A proline on a loop of cytidine deaminase, our target, sits at the centre of the site, with several side chains of a nanobody gathered around it. Every structure and every effect on binding here comes from a computer prediction, not a measurement.

Target: MNRQELITEALKARDMAYAPYSKFQVGAALLTKDGKVYRGCNIENAAYSMCNCAERTALFKAVSEGDTEFQMLAVAADTPGPVSPCGACRQVISELCTKDVIVVLTNLQGQIKEMTVEELLPGAFSSEDLHDERKL

Starting binder: QVQLVESGGGLVQAGGSLRLSCAASGFTGDFYWDAWFRRAPGKEREFVAYIIEKLGMIEYTDSVKGRFTISRDHAKNTVSLQMNSLRPEDTAVYYCAKWAYEGYTSEKYWGQGTRVTVSA

In silico complex, binder last:
Amino acid sequence: MNRQELITEALKARDMAYAPYSKFQVGAALLTKDGKVYRGCNIENAAYSMCNCAERTALFKAVSEGDTEFQMLAVAADTPGPVSPCGACRQVISELCTKDVIVVLTNLQGQIKEMTVEELLPGAFSSEDLHDERKL
Amino acid sequence: QVQLVESGGGLVQAGGSLRLSCAASGFTGDFYWDAWFRRAPGKEREFVAYIIEKLGMIEYTDSVKGRFTISRDHAKNTVSLQMNSLRPEDTAVYYCAKWAYEGYTSEKYWGQGTRVTVSA
């Protein structure tokens, strides 16, 4: 599975979005290290604090099936430039993905931005961030 | 009737600054994203910046990152583009765009544009 194939999966996932309130459809496709693909789409709720983003949907599906090792995450939406995950989704990505995981951000016009998880959320909290600096 | 009106364009020397503003009228719903696009002479319209305030998302095209800042005034329902360290290649007509929704309908709206000219 290459980058373009994973983007195609994210676009297919976007078609399944449940977005009756905003009409804003987002799709995600998560590639595991052993080659499995988990699709996710945003699922809205009238209580908007209960809305679930596409990235989170894909990650939670994978983890709930016992897959925890990832290599690439593609995200697609109808945005003026490549889509950008919100702060909450960036934190979930940072929690469940290693720093080297590639995040592929795209739109419906084929514009692409690639970044690592580390680049996506610089300064994200990790177990290393909780260690006492005196050890250094 | 929804109307987007840009302001703040003009002539400026390279290294200078301009602030563009876009006011929306005739709309009572909500906006999903606000964006700035530009069209340079002889080129296609290109994305400059967008903001999705409700999702905390801001993006810029690479050529303006670090020089331009998009912001939204929620109370006045306006979006602005602060343009610093301007270069001659930033010369273009700048368009405000908004994706708005109300009830079951959503529409993308465009302003008429404001001209920015950056002299060497």

Numbering runs sequentially along each chain, not by an antibody scheme. The proline is target Pro80, and a second target loop presents Ser22, Lys23 and Phe24.

## Mutant 1: M57H+Y101F

Binder Met57, in CDR2, lies against target Ser84, Pro85 and Cys86, while Tyr101, in CDR3, grazes target Tyr21 and Ser22. Is M57H+Y101F expected to increase affinity?

Result: No, a decrease is expected. The binder cannot be placed reliably. Histidine may fit less well than flexible methionine, but the two mutations cannot be judged separately.

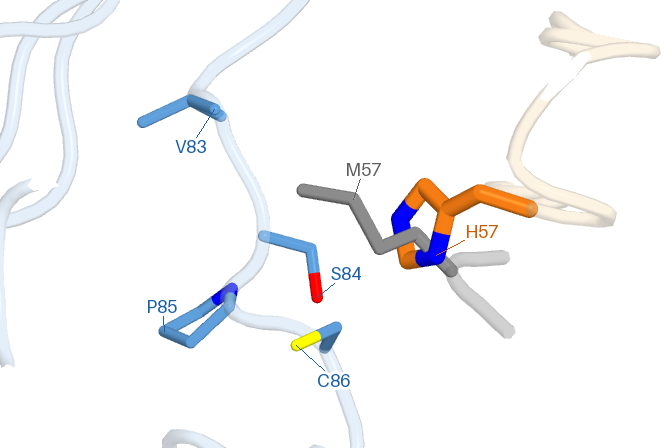
M57H beside target Ser84, Pro85 and Cys86, with the old side chain gray, the new one orange and target residues blue. The close-ups each come from a single predicted structure, whose polar contacts are dashed; only those that persist from model to model count as bonds in the text.

## Mutant 2: Y32F+Y50A

Binder Tyr32, in CDR1, touches target Ser22 and Phe24. Tyr50, in CDR2, covers target Thr79, Pro80 and Gly81 and hydrogen-bonds to the backbone of Pro82 and Ser84. Would Y32F+Y50A likely compromise the binder's hold?

Result: Yes, it likely would. No dependable pose emerges. Alanine supplies neither the ring nor the hydroxyl of Tyr50, a plausible cause that this pair does not isolate.

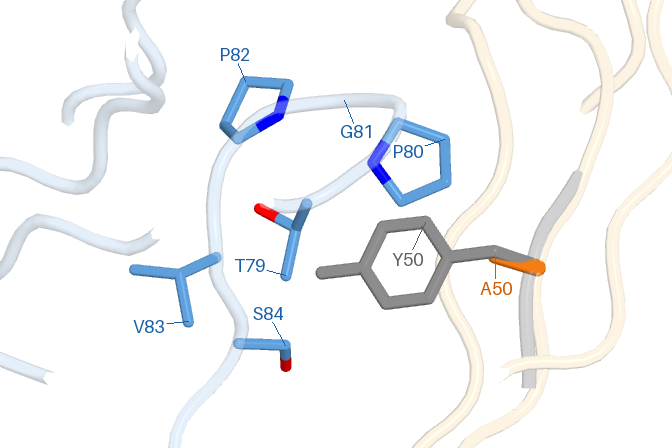
Y50A, laid onto the earlier pose, beside target Thr79 through Ser84.

## Mutant 3: Y32F+A35G

In CDR1, binder Tyr32 meets target Ser22 and Phe24, and Ala35 meets target Pro80. Is my colleague right to expect poorer binding from Y32F+A35G?

Result: Yes, poorer binding is predicted, and the pose is uncertain. Glycine removes a methyl group beside the proline and loosens the backbone, which may contribute.

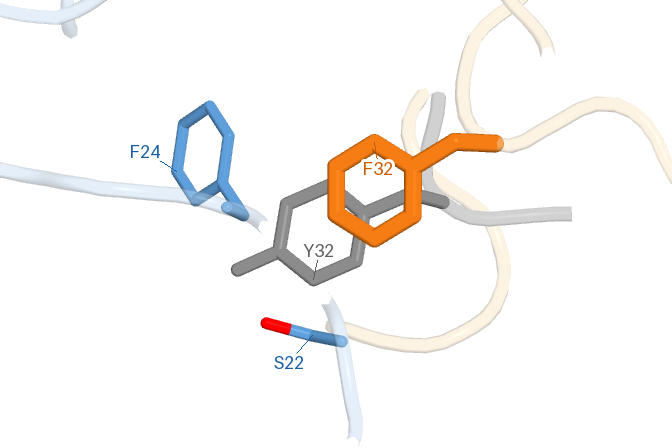
Y32F with target Ser22 and Phe24.

## Mutant 4: W99D

Binder Trp99, in CDR3, rests on target Phe24. Is W99D expected to raise affinity?

Result: No, little change is expected, so Trp99 stays. Asp99 sits near the like charge of target Asp78. The pose shifts, bringing binder Met57 onto target Phe24 and binder Tyr104 onto target Lys23, which may offset the losses.

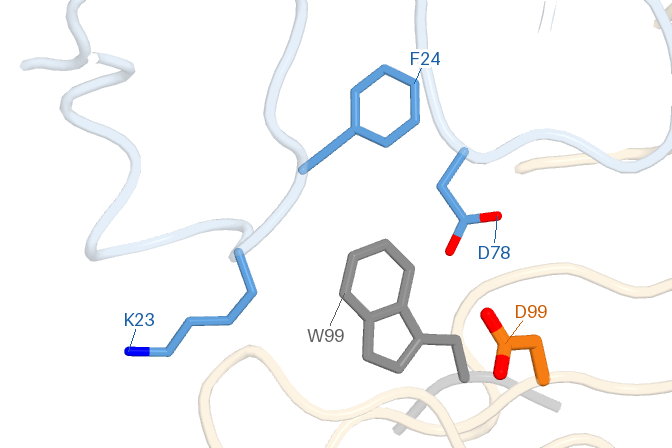
W99D with target Lys23, Phe24 and Asp78.

## Mutant 5: W33Y

Binder Trp33, in CDR1, presses on target Pro80 and hydrogen-bonds to the backbone of Asp78. Would W33Y likely loosen the hold?

Result: Yes, a looser hold is likely. The model finds no convincing placement. Tyrosine probably cannot reproduce the shape and bonding geometry of the larger indole.

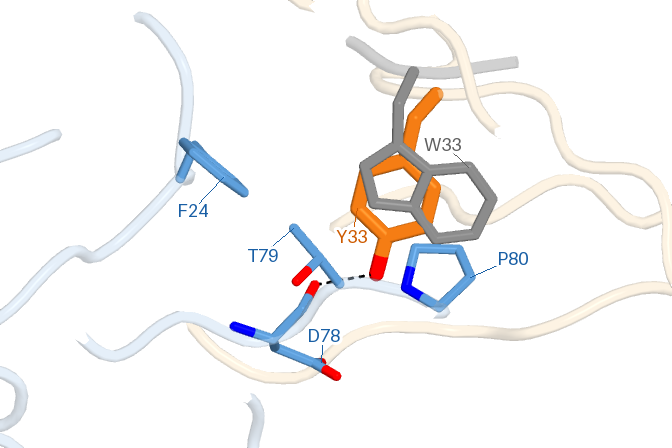
W33Y with target Phe24, Asp78, Thr79 and Pro80.

## Mutant 6: Y50M

Binder Tyr50 both covers the target's Pro80 loop and bonds to its backbone. My colleague predicts that Y50M binds more poorly; would you agree?

Result: The prediction sides with your colleague, and gives no reliable pose. Methionine is hydrophobic but lacks the flat ring and hydroxyl that seem to suit this loop.

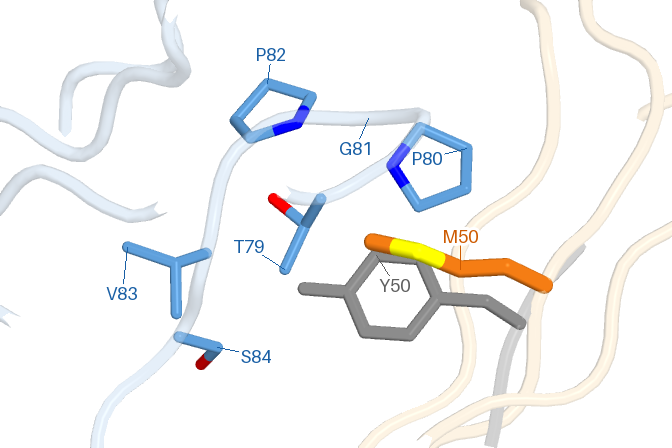
Y50M with target Thr79 through Ser84.

## Mutant 7: Y50F+L55F

Binder Tyr50 bonds to the backbone of target Pro82 and Ser84, while Leu55, also in CDR2, only brushes target Phe24, Cys86 and Gly87. Should we expect higher affinity from Y50F+L55F?

Result: No, about the same is expected, and neither mutation is kept. In a shifted pose, Phe50 retains the ring contacts without the hydrogen bonds, and Phe55 settles against target Phe24. That gain may mask a loss at position 50.

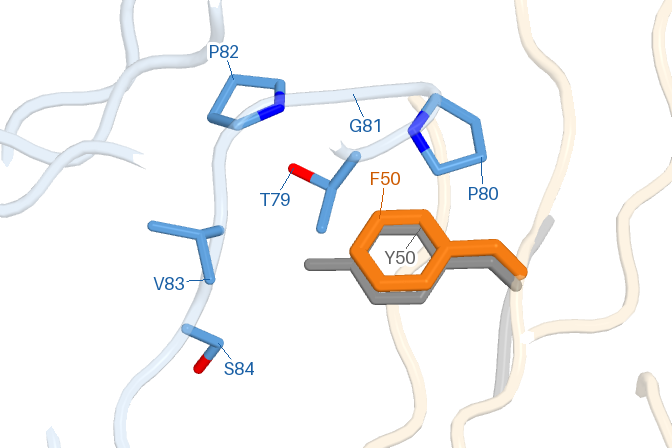
Y50F with target Thr79 through Ser84.

## Mutant 8: Y50K

The ring of binder Tyr50 lies over target Thr79, Pro80 and Gly81. Would Y50K likely compromise the hold?

Result: Yes, probably so. The complex cannot be modelled with confidence. A flexible, charged lysine is presumably a poor substitute for a ring against this uncharged stretch.

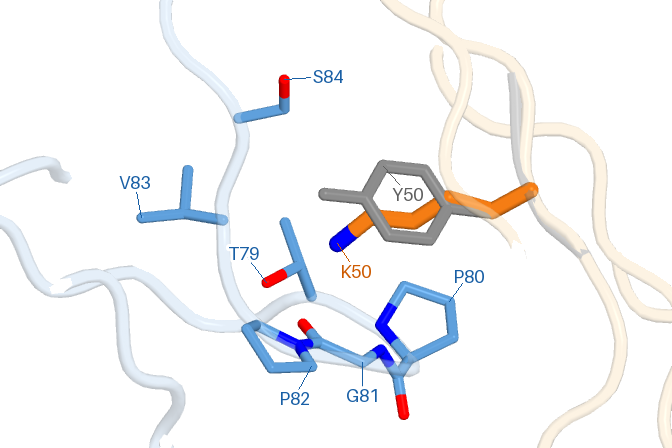
Y50K, laid onto the earlier pose, beside target Thr79 through Ser84.

## Mutant 9: Y32F+S106T

Binder Tyr32 contacts target Ser22 and Phe24, and Ser106, in CDR3, contacts target Lys23. Is it true, as my colleague thinks, that Y32F+S106T is predicted to bind more poorly?

Result: No, it is predicted to bind more strongly, and becomes the best design so far. Phe32 keeps both partners, while Thr106 only skims target Lys23. Binder Tyr101 now leans on that lysine and bonds to the backbone of target Tyr21, perhaps explaining the gain. Neither mutation earns sole credit, though the earlier losses with Y32F now look more attributable to its companions.

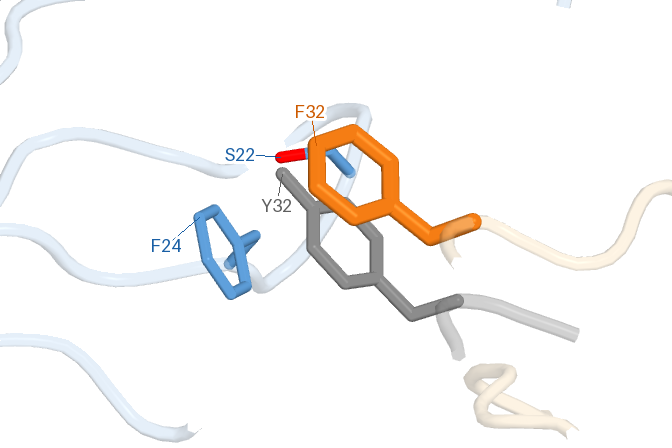
Y32F beside target Ser22 and Phe24.

## Mutant 10: I52N

Binder Ile52, in CDR2, now sits against target Phe24. Is I52N expected to increase affinity?

Result: Yes, an increase is expected, and I52N is carried forward. Asn52 makes no lasting contact, but the pose shifts. Binder Trp33 trades its bond to target Asp78 for contact with Thr79, Trp99 reaches target Pro80, and Tyr101 reaches target Phe24. Removing the branched isoleucine may let these rings seat better.

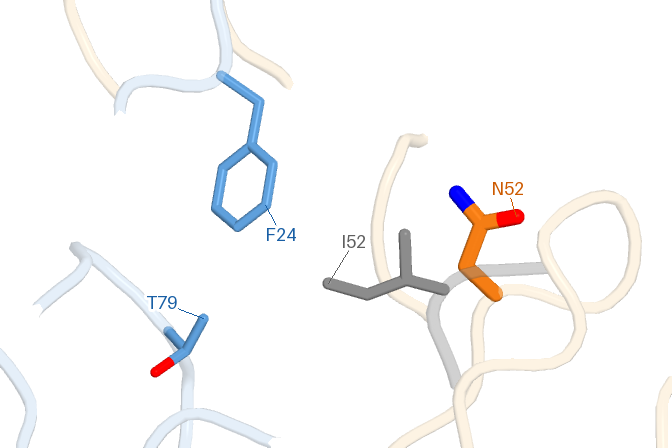
I52N with target Phe24 and Thr79.

## Mutant 11: G29Y

Binder Gly29, in CDR1, has no consistent contact with the target. Would G29Y likely weaken the hold?

Result: Unlikely; the hold is predicted to tighten, making this the best design so far. Tyr29 has no steady partner either. However, binder Phe31 gains target Ser22 and takes over target Phe24 from Phe32, while binder Glu59 gains a salt bridge to target Arg90. Replacing flexible glycine may reshape CDR1.

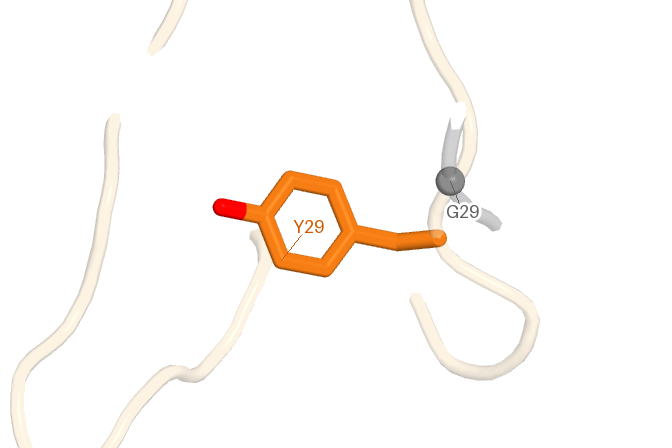
G29Y, with no target residue near enough to draw.

## Mutant 12: Y104G+K108T

In CDR3, binder Tyr104 grazes target Gln25, and Lys108 forms a salt bridge with target Asp78. My colleague expects Y104G+K108T to bind more poorly than the best design so far; what is your opinion?

Result: Your colleague is right: predicted binding is far weaker. Neither new residue holds a contact, and binder Glu59 loses target Arg90. Losing the Lys108 charge pair could be responsible, as could a loop loosened by glycine.

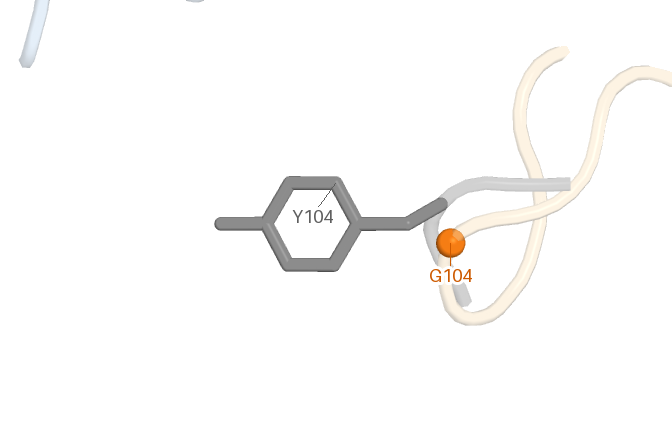
Y104G, with the old binder laid onto the new pose and no target residue near enough to draw.

## Mutant 13: Y50F

Binder Tyr50 still covers target Pro80 and Gly81 and bonds to the backbone of Pro82 and Ser84. Is Y50F alone expected to improve affinity?

Result: No, a large decrease is expected, with no trustworthy pose. Only the hydroxyl is removed, so its hydrogen bonds appear important. The earlier tolerance may reflect the accompanying L55F or the different parent design.

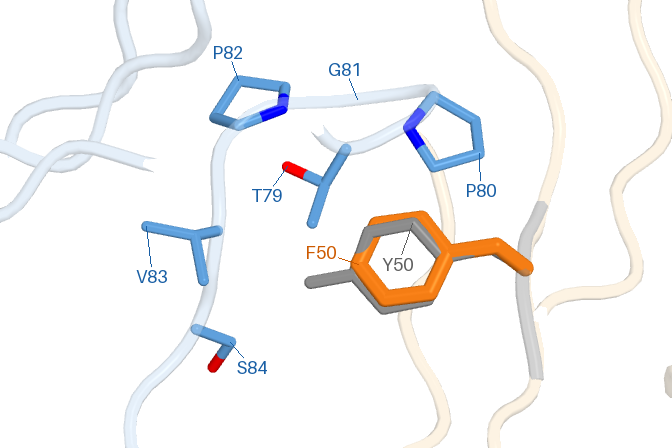
Y50F, laid onto the earlier pose, beside target Thr79 through Ser84.

## Mutant 14: M57Y

Binder Met57 now rests on target Cys86. Would M57Y likely compromise the hold?

Result: Yes, and the predicted loss is large. Tyr57 finds no stable partner, the pose moves, and binder Phe31 leaves target Ser22 and Phe24. A rigid ring may not fit where methionine does, consistent with the histidine mutant.

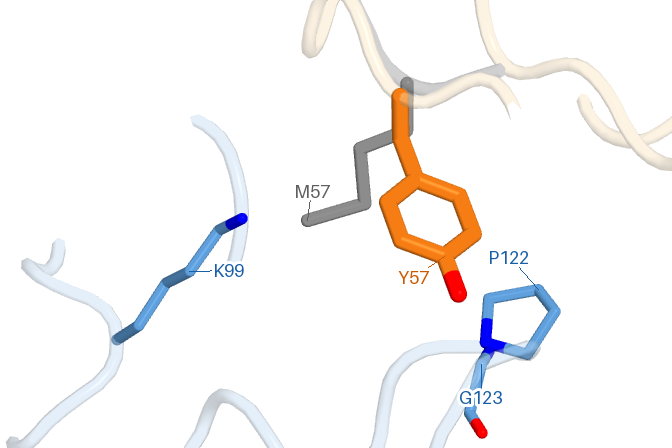
M57Y, with the old binder laid onto the new pose, near target Lys99, Pro122 and Gly123.

## Mutant 15: N52M+W99Y

Binder Asn52 has no regular partner, while Trp99 lies along target Asp78, Thr79 and Pro80. Is my colleague right to predict poorer binding for N52M+W99Y?

Result: No, computed binding is comparable, and the pair is not adopted. Met52 makes no steady contact, and Tyr99 retains target Thr79 and Pro80, so a smaller ring may suffice.

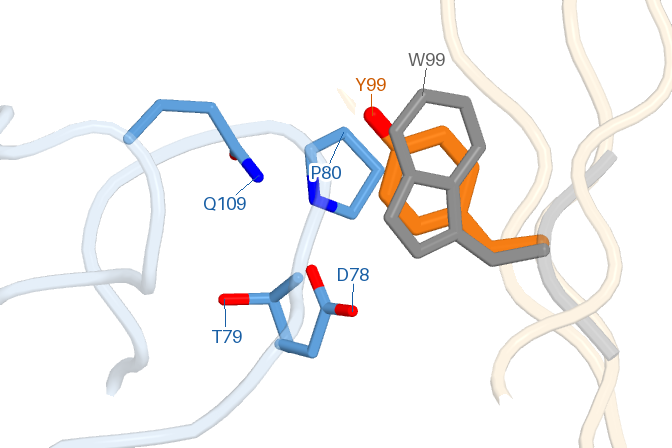
W99Y with target Asp78, Thr79, Pro80 and Gln109.

## Mutant 16: E59Q+Y101Q

Binder Glu59, in CDR2, hydrogen-bonds to target Ser84 and pairs with Arg90 and Lys113. Binder Tyr101 touches target Lys23 and Phe24 and bonds to the backbone of Asp78. Is E59Q+Y101Q expected to increase affinity?

Result: No, a steep fall is expected. In a shifted pose, Gln59 bonds to the target backbone at Pro82 and Gln101 at Lys23. These bonds apparently cannot replace the lost salt bridges and aromatic contact, though each mutation's share is unknown.

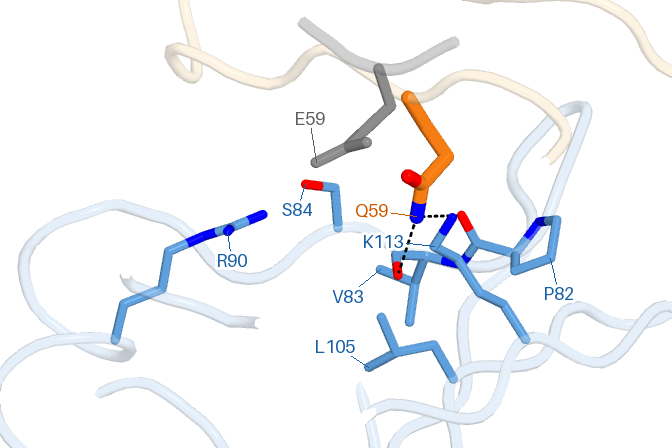
E59Q with target Pro82, Ser84, Arg90 and Lys113.

## Mutant 17: Y104E

Binder Tyr104 makes only glancing contact with target Gln25. Would Y104E likely loosen the hold?

Result: Yes, it is predicted to loosen greatly, and no credible pose remains. So faint a contact does not explain this. The ring may support the shape of CDR3, which would also fit the glycine mutant.

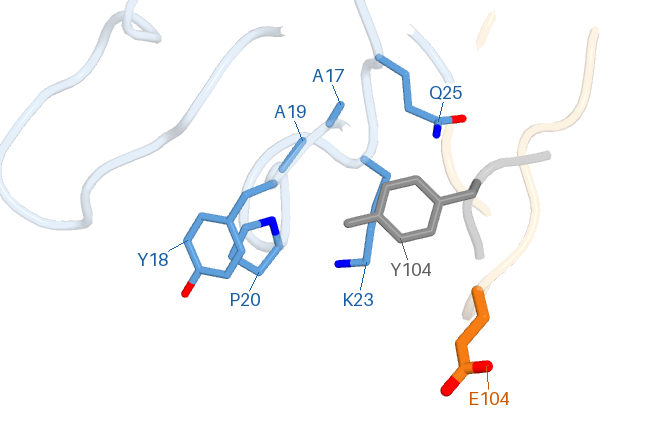
Y104E, laid onto the earlier pose, near target Tyr18, Lys23 and Gln25.

## Mutant 18: Y101L

Binder Tyr101 spans both target loops, touching Lys23 and Phe24 and bonding to the backbone of Asp78. My colleague expects Y101L to bind more poorly; do you?

Result: Weaker binding is indeed predicted, so Tyr101 stays. Leu101 keeps only target Lys23, and binder Phe31 loses target Ser22 and Phe24. Without a ring and hydroxyl, leucine probably cannot link the two loops.

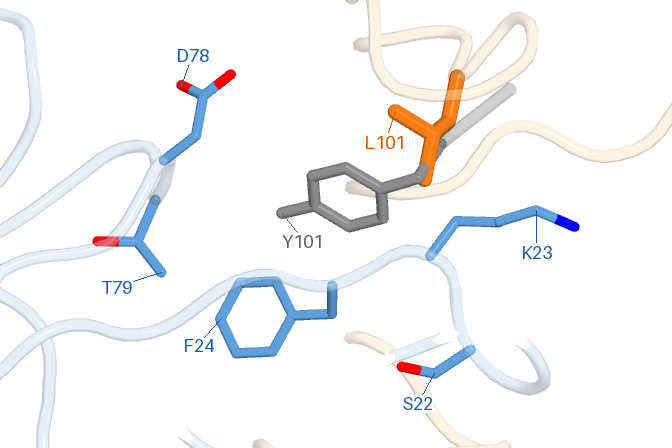
Y101L with target Lys23, Phe24 and Asp78.

## What the target wants

The best design overall carries G29Y+Y32F+I52N+S106T. It is predicted to bind far better than the start, with moderate confidence in its modelled interface.

Final binder: QVQLVESGGGLVQAGGSLRLSCAASGFTYDFFWDAWFRRAPGKEREFVAYINEKLGMIEYTDSVKGRFTISRDHAKNTVSLQMNSLRPEDTAVYYCAKWAYEGYTTEKYWGQGTRVTVSA

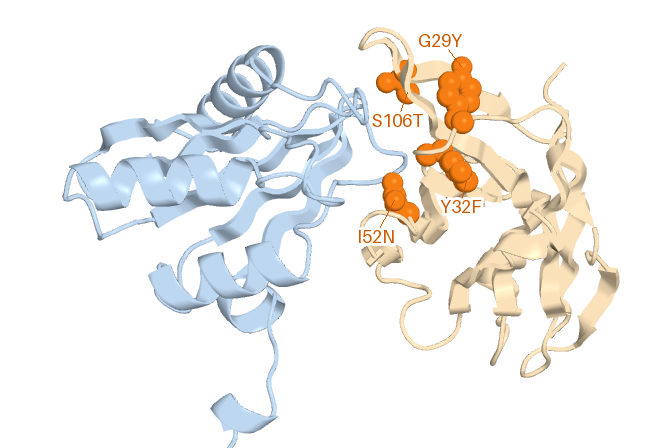
The whole final complex, with the target pale blue, the binder pale orange and side chains that differ from the start as orange spheres.

The predictions favor enclosing target Pro80 with binder Trp33, Ala35, Phe37, Phe47 and Tyr50, whose hydroxyl also reaches the loop's backbone. Binder Trp99 joins them but appears more tolerant of change. Around target Phe24, they favor aromatic side chains at binder positions 31 and 101, and beside target Cys86, a flexible methionine at binder position 57.

They also favor keeping binder Glu59 opposite target Arg90 and Lys113, and binder Lys108 opposite target Asp78, although both lessons come from paired mutations. Binder Tyr29, Asn52 and Tyr104 are preferred despite little direct contact.

In the binder, the predictions argue against removing the ring or hydroxyl of Tyr50, shrinking Trp33, placing a ring at position 57, neutralizing the paired charges, or giving up the aromatic side chains at positions 101 and 104.